# Fitting a nanobody to a bacterial monooxygenase

The nanobody in this study covered a surface where helices lie beside strands on its target, an antibiotic biosynthesis monooxygenase from Rhodobacterales. The patch mixed aliphatic and aromatic side chains with charges of both signs. Every structure and binding outcome here is a computed estimate, presumably reasonable but never measured.

Target sequence: MYVVTVSLTAVAGRAAELRAVLAENAARSVADEPGCRRFDVCETEGAPGRFFLYELYDDRAAFDSHLATPHYAVFRDRSAALVQDKEVQTHVLDPR

Starting nanobody: QVQLVESGGGLVQAGDSLTLSCAASGRTFLIDAMGWFRQHPGKEREFVASIIVPTGSTYYADSVKGRFTISRDDVKNMVYLQMNSLKPEDTAVYYCAADRFPTRGDYSDEYDYWGQGTQVTVSS

Computed backbone of the complex, before any changes:
């Protein structure tokens, strides 16, 4: 399986807005994408406005398909002004 | 906060090959997508190729599939477009583009950063 992790920092004063757009993208991803197994949105303890995402996909092609969805396009457009900093990393989940 | 500079354009004959380069500078750690667009005289910019930085996945317009190859050097912050079997229809100004978000990159409004463009002219 293919894992994507994202760290995000909201623009000052925009954390609630970013939380809302992250939650909507996470819900649509799990509901509408057969290849999206899990999409967790975490707010970092003790650091308001900092988020961590854990996304689990069947494979890299499933993540590439996620990027082509209407809900990802909405997320990208709405979040562009809300995100101060972002780091994306990709991983291969170790087989059990 | 990111600057893009294209190079490698020029005049070539149909059937020739050409490699375009795009150098990224500034806060390049912010870039998660890069692409190439081209603009024919009097037309809108059209998609040529893109690469998703975290995954290495590549996409191509149908008109260039099998002839053009996009690649990236992460250490040098360079993206390349290898153009083979060039046709007169490939004549255009070629633009390098980049964005902070991973994107499939089919549309120009998905990219925040743009280069100045480099002319490619393919004579018959």
């Amino acid at each position: 399986m293919y894992v994507v992790t994202v760290s995000l920092t909201a623009v000052a004063g925009r954390a609630a807005e970013l939380r809302a757009v992250l939650a909507e993208n996470a819900a649509r991803s799990v509901a509408d994408e057969p290849g999206c197994r899990r999409f967790d949105v975490c707010e970092t303890e003790g650091a308001p406005g900092r988020f961590f995402l854990y996304e689990l996909y069947d494979d890299r092609a499933a993540f590439d398909s996620h990027l082509a969805t209407p809900h990802y396009a909405v997320f990208r457009d709405r979040s562009a002004a809300l995100v101060q900093d972002k780091e994306v990393q990709t991983h291969v989940l170790d087989p059990r | 906060q990111v600057q893009l500079v294209e190079s490698g354009g020029g005049l070539v004959q149909a059937g020739d090959s050409l490699t375009l380069s795009c150098a990224a500078s500034g806060r390049t750690f912010l870039i998660d997508a890069m692409g190439w667009f081209r603009q024919h005289p009097g037309k809108e910019r059209e998609f040529v190729a893109s690469i998703i930085v975290p995954t290495g996945s590549t996409y191509y317009a149908d008109s260039v599939k099998g002839r053009f190859t996009i690649s990236r050097d992460d250490v040098k912050n360079m993206v390349y477009l290898q153009m083979n079997s060039l046709k007169p229809e490939d004549t255009a100004v070629y633009y390098c583009a980049a964005d902070r978000f991973p994107t499939r990159g089919d549309y120009s409004d998905e990219y925040d950063y743009w280069g100045q463009g480099t002319q490619v002219t393919v004579s018959s």

Numbering runs sequentially along each chain, without an antibody scheme. All changes were in the binder, and each variant was built on and compared with the reference, the best design up to that point.

## 1. D32E

Binder D32, in CDR1, formed a salt bridge with target K86. When D32E was modeled, the complex was destabilized. The variant had no reliable pose. Glutamate keeps the charge but adds a methylene, so reach may have mattered as well as charge.

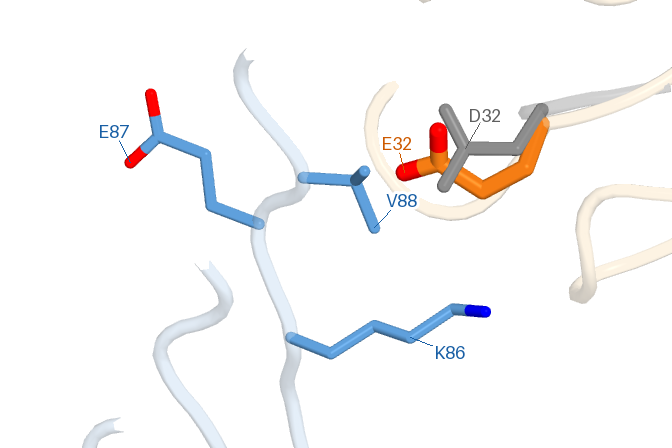
D32E near target K86, E87 and V88, with the old side chain gray, the new one orange and target residues blue. In every panel, a dashed line is a polar contact in that particular model; the discussion ignores those that don't recur across predictions.

## 2. D32S and E110L

Binder D32 paired with target K86, while E110 in CDR3 lay against target R76 in another salt bridge. In silico, D32S with E110L lowered the expected affinity. The binder could not be placed with confidence. Removing both acids plausibly cost electrostatic attraction, though their shares could not be separated.

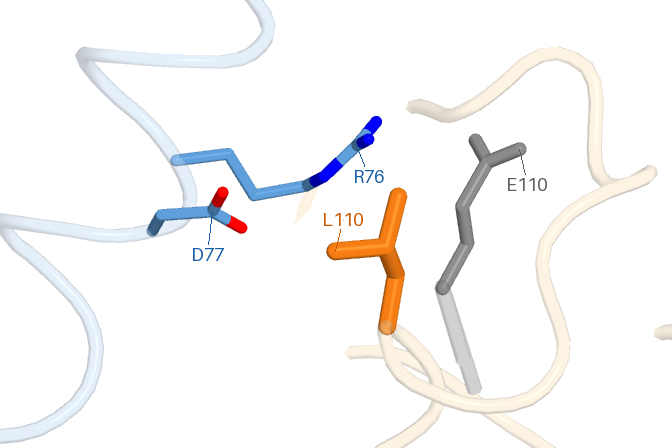
E110L beside target R76 and D77.

## 3. R100L, F101W and S108P

In CDR3, R100 hydrogen-bonded to the backbone of target A80 and V83, and through its own backbone to target K86. Binder F101 rested against target F75, R76, A80 and K86; binder S108 had no lasting contact. Basically, the three changes pushed predicted binding upward, and this variant became the reference.

L100 kept only the backbone bond, W101 reached target L8 in place of A80, and P108 stayed out of contact. Binder R27 gained a hydrogen bond to the backbone of target Q84, while target R76 gained a salt bridge from binder D99 and a backbone bond from binder E110. The larger indole may have filled the space between helix and strand better, but no change was tested alone.

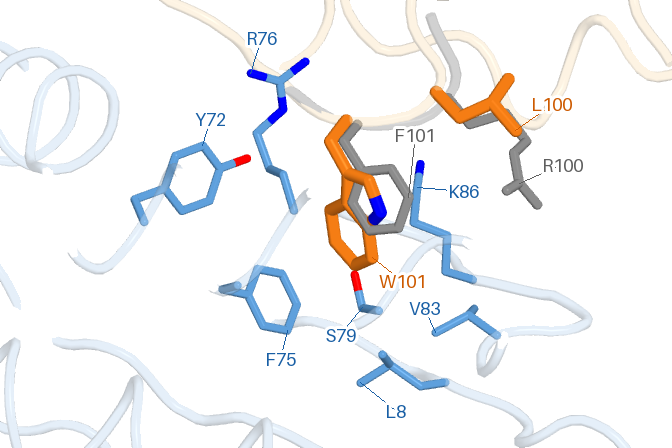
F101W and R100L among target L8, F75, R76, V83 and K86.

## 4. R104P

Binder R104, in CDR3, only grazed target L67. Set against the reference, the R104P variant was predicted to bind more weakly. Proline did settle against L67, but its ring may have constrained the loop unfavorably. An added contact need not be a net gain.

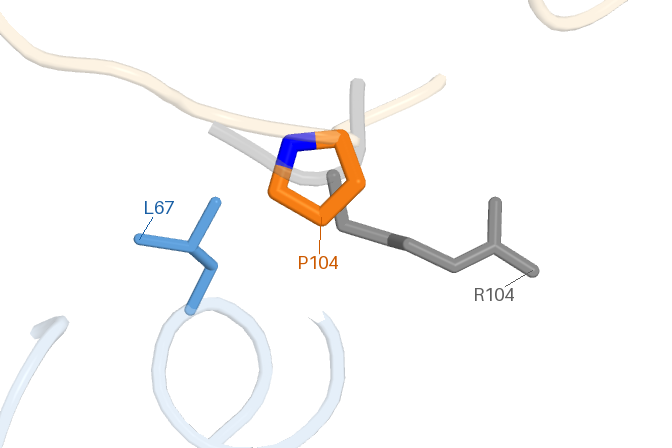
R104P next to target L67.

## 5. W101L

Binder W101 nestled among target L8, F75, R76 and K86. For W101L, the computed call was much worse. No dependable pose emerged. Leucine is hydrophobic too, so the site probably needed the size and flat face of the ring.

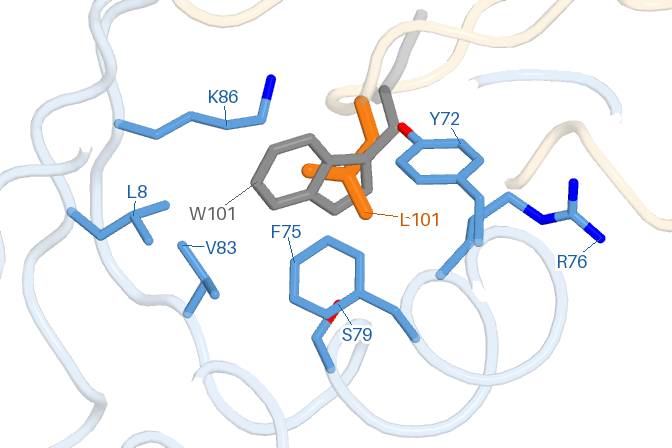
W101L amid target L8, F75, R76 and K86.

## 6. D32L

Binder D32 now lay against target V88 as well as pairing with K86. Modeling D32L left the complex strongly destabilized. Its geometry was uncertain. Leucine is roughly aspartate's shape without the charge, which pointed to the carboxylate as the useful feature.

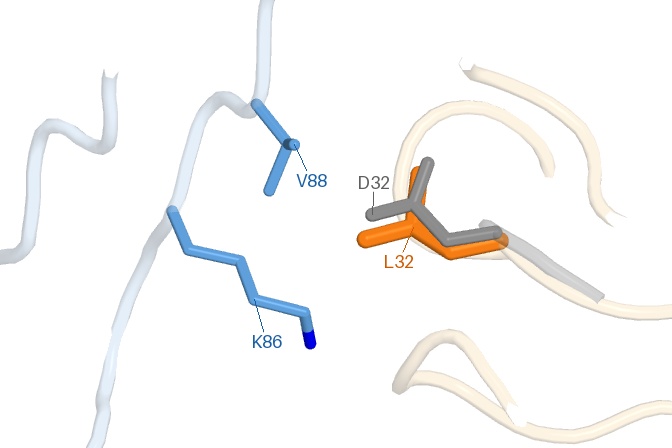
D32L beside target K86 and V88.

## 7. P54V, T55S and R104P

In CDR2, P54 touched target V88 and T55 touched target Y2, R60 and F63; their backbones bonded to target T90 and R60, respectively. Binder R104 skimmed target L67. In silico, the three changes sharply reduced expected affinity.

V54 contacted target V88, Q89 and T90 but lost its backbone bond, S55 kept only its backbone bond, and P104 again met target L67. Binder E110 traded its bond to target R76 for packing. A looser CDR2 probably added to the penalty already seen for R104P.

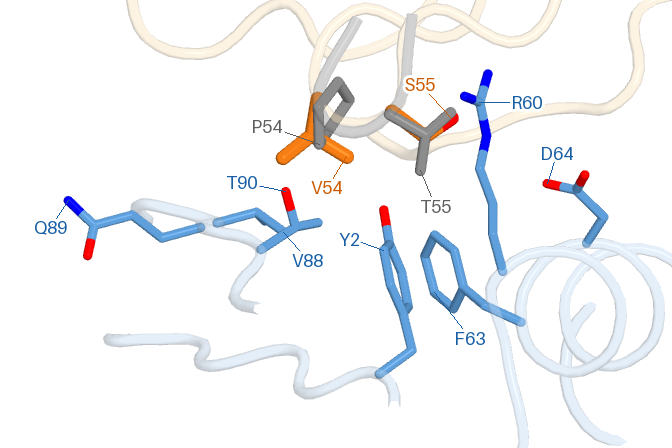
T55S and P54V facing target Y2, R60, F63, V88 and T90.

## 8. D106L

Binder D106, in CDR3, made no persistent contact with the target. D106L moved predicted binding upward and was carried forward. Leucine made no persistent contact either, so the contacts did not explain the gain.

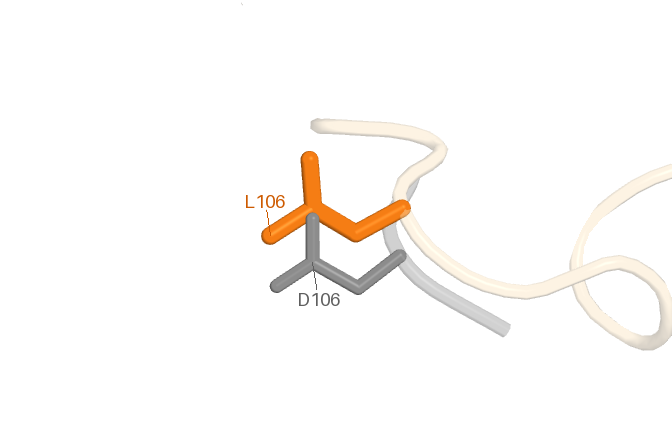
D106L, with no target residue near enough to draw.

## 9. I52Q and Y59F

In CDR2, I52 leaned on target L67 and Y59 brushed target D64. Compared with the reference, the double variant was predicted to bind far more weakly.

Q52 only skirted target F63, D64 and L67, and F59 held no contact, although binder W101 gained contacts with target V6, S79 and V88. A polar amide was probably a poor partner for L67, but the missing tyrosine hydroxyl could also have contributed.

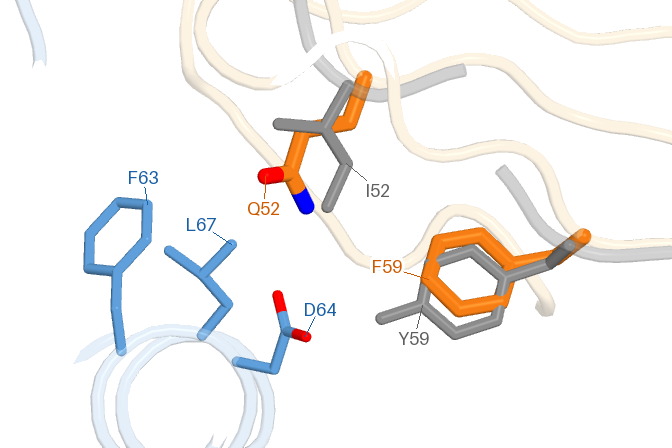
I52Q and Y59F near target F63, D64 and L67.

## 10. I52V and D99E

Binder I52 sat against target L67, and D99 in CDR3 formed a salt bridge with target R76. The computed verdict on I52V with D99E was better, and both entered the reference.

V52 retained the L67 contact, E99 scarcely reached R76, and binder W101 added packing against target V6. The loops may have seated more comfortably despite the lost salt bridge, but neither change could be credited alone.

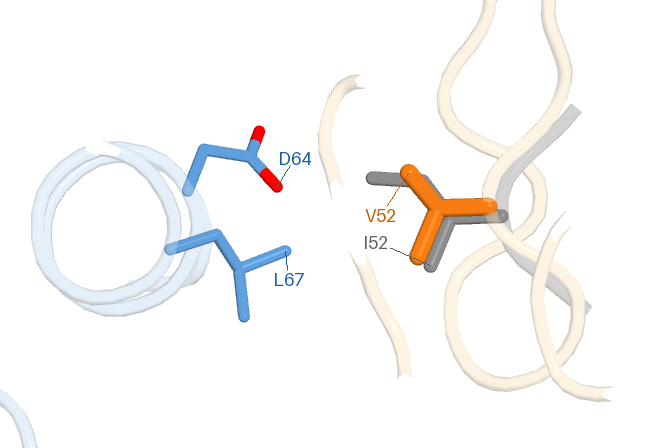
I52V beside target D64 and L67.

## 11. P54A, T55Y and L100D

Binder P54 engaged target V88 and T90, binder T55 met target Y2, R60 and F63, and the backbone of binder L100 bonded to target K86. When these changes were modeled together, the complex was severely destabilized. With no trustworthy pose, crowding by tyrosine, lost proline rigidity and a misplaced charge all remained possible causes.

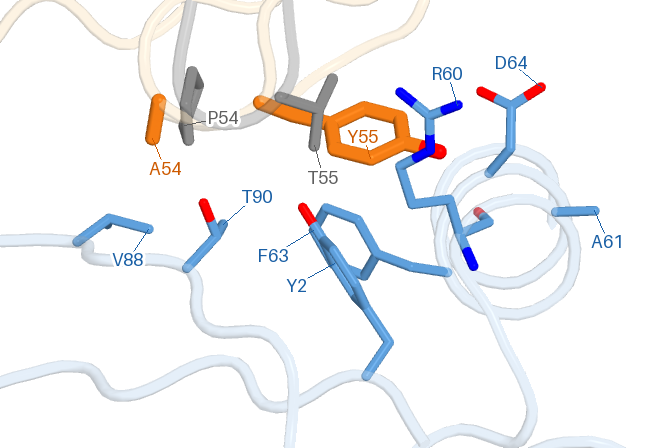
T55Y and P54A near target Y2, R60, F63, V88 and T90.

## 12. F29Y, T55V and L100Y

Binder F29, in CDR1, lightly touched target D85. Binder T55 contacted target Y2, R60 and F63, and binder L100 made its backbone bond to target K86. In silico, this combination lowered the expected affinity.

Y29 hydrogen-bonded to D85 and Y100 kept the backbone bond, but V55 lost the Y2 contact and the bond to R60. Target D64 exchanged its hydrogen bond with binder S57 for a salt bridge with binder R104, and binder E110 lost its bond to target R76. Disturbing CDR2 may have outweighed the gains.

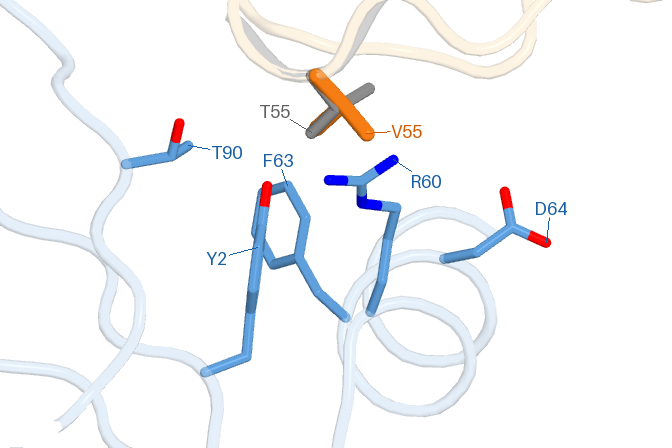
T55V among target Y2, R60, F63 and D64.

## 13. E110K

Binder E110 hydrogen-bonded through its backbone to target R76. Put simply, E110K drove predicted binding steeply downward. Lysine hardly touched R76. Although the lost bond belonged to the backbone, a positive side chain probably repelled the arginine that had supplied it.

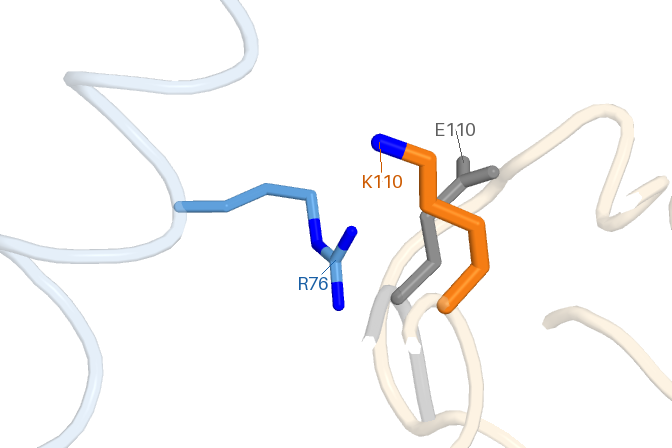
E110K next to target R76.

## 14. P54R

Binder P54 rested on target V88, with a backbone bond to target T90. Against the reference, the P54R variant was predicted to bind less tightly.

Arginine preserved both interactions and added a hydrogen bond to the V88 backbone, while binder E110 lost its bond to target R76. Proline's advantage may have been rigidity, since a preorganized loop gives up less freedom on binding.

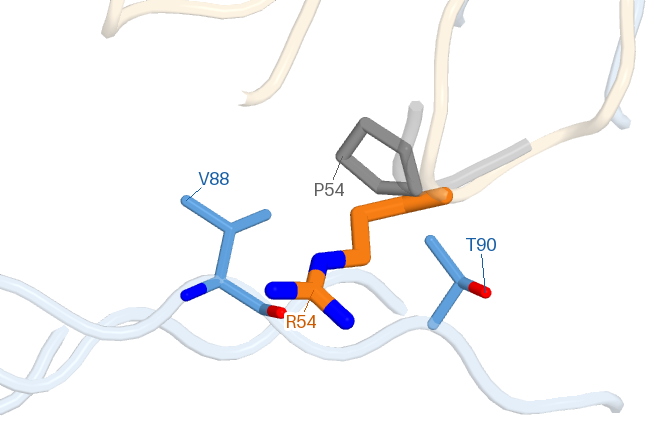
P54R beside target V88 and T90.

## 15. D32S and V52I

Binder D32 engaged target K86 and V88, and binder V52 touched target L67. For D32S with V52I, the predicted call was much worse. No convincing pose was found. Isoleucine had been accommodated in earlier references, making the lost aspartate the likelier cause.

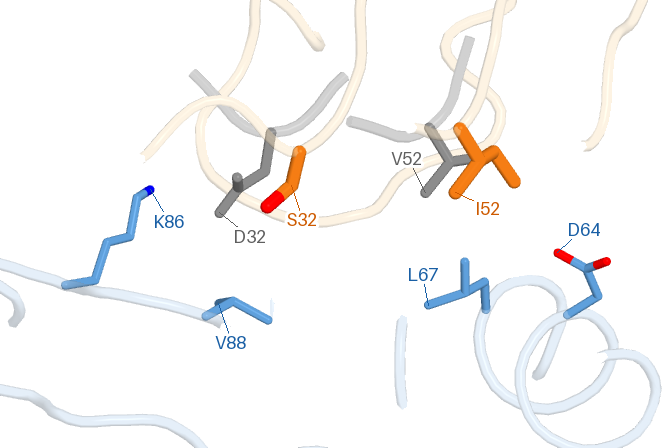
D32S and V52I with target D64, L67, K86 and V88.

## 16. P102T

Binder P102, in CDR3, lay against target L67 and V88, its backbone bonded to target Y72. With P102T, the modeled complex was greatly destabilized.

Threonine kept the Y72 bond and L67 contact but touched target F63 instead of V88. Binder W101 left target V6 and L8 for packing against S79, A80 and V83, and binder V52 lost target L67. Proline thus seemed to help aim the neighboring tryptophan.

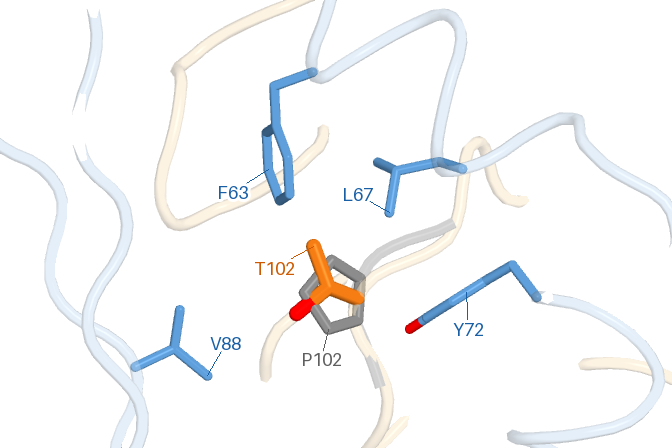
P102T among target F63, L67, Y72 and V88.

## 17. D32G

Binder D32 still bridged to target K86 and touched target V88. In silico, D32G cut the expected affinity sharply. The binding mode was unresolved. Glycine removes the side chain and loosens the backbone, and the result again suggested a need for aspartate's charge and length.

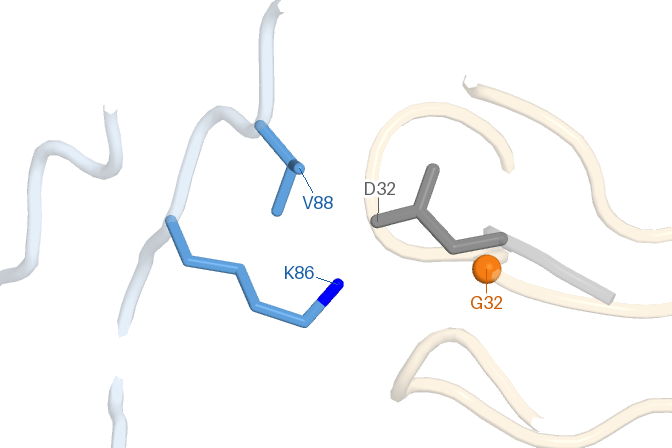
D32G near target K86 and V88.

## 18. W101V

Binder W101 contacted target V6, L8, F75, R76 and K86 and hydrogen-bonded to target S79. W101V sent predicted binding far downward. The variant could not be reliably positioned. Like leucine, valine presumably left the site underfilled, and its side chain cannot donate a hydrogen bond.

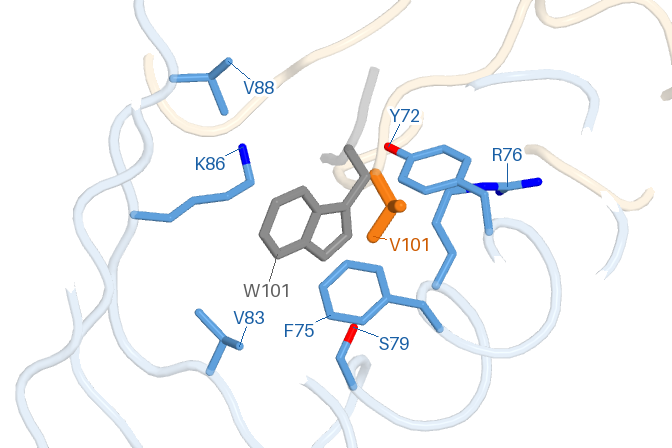
W101V, laid onto the earlier design's pose, near target F75, R76, S79 and K86.

## 19. P54L and S57F

In CDR2, P54 engaged target V88 and T90, and S57 hydrogen-bonded to target D64. Relative to the reference, this variant was predicted to bind much more weakly.

L54 touched V88 and T90 without the backbone bond, and F57 lay across target R60, A61 and D64. CDR3 gained contacts with target F63, D64 and V83, but binder R27, L30 and D32 lost theirs with target Q84, D85 and V88, respectively. The added bulk may have shifted the binder, loosening CDR1.

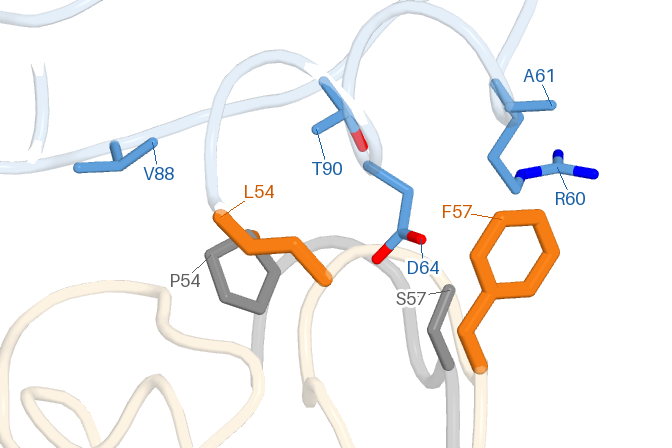
P54L and S57F facing target R60, A61, D64, V88 and T90.

## The final design

The best design was variant 10, carrying I52V, D99E, R100L, F101W, D106L and S108P. It was predicted to bind far better than the starting nanobody, with a confidently modeled interface.

Final sequence: QVQLVESGGGLVQAGDSLTLSCAASGRTFLIDAMGWFRQHPGKEREFVASIVVPTGSTYYADSVKGRFTISRDDVKNMVYLQMNSLKPEDTAVYYCAAELWPTRGLYPDEYDYWGQGTQVTVSS

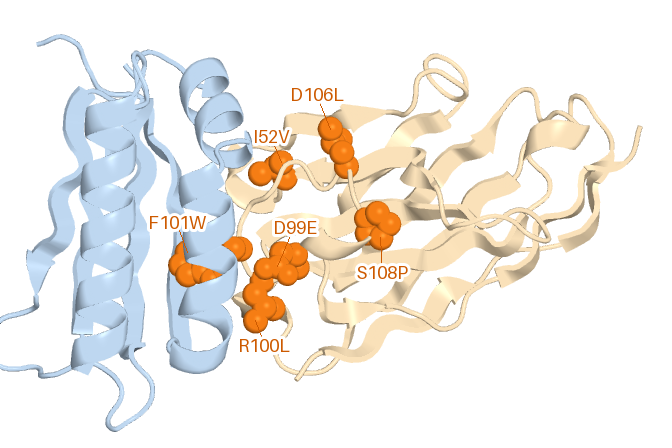
The final complex, with the target pale blue, the binder pale orange and side chains that differ from the start as orange spheres.

## What this target wants from a binder

The predictions favored a large aromatic at binder position 101, with tryptophan reaching target V6, L8 and F75 and bonding to S79, and a proline beside it at 102. They also favored aspartate at binder position 32, opposite target K86; even glutamate fell short. Binder R27, L30 and L100 held the same target strand, largely through hydrogen bonds involving backbone atoms.

In CDR2, the preferred set was a compact hydrophobic residue at 52 against target L67, proline at 54 against target V88, threonine at 55 against target Y2, R60 and F63, and serine at 57 bonding to target D64. Evidence for 52, 55 and 57 came only from combined changes. In CDR3, glutamate at 110 suited target R76, and leucine outperformed aspartate at 106 without a steady contact.

The predictions argued against shrinking binder residue 101, replacing its D32, P54 or P102, introducing proline at 104, or placing a positive charge at 110. Extra contacts often failed to compensate for disturbing existing ones.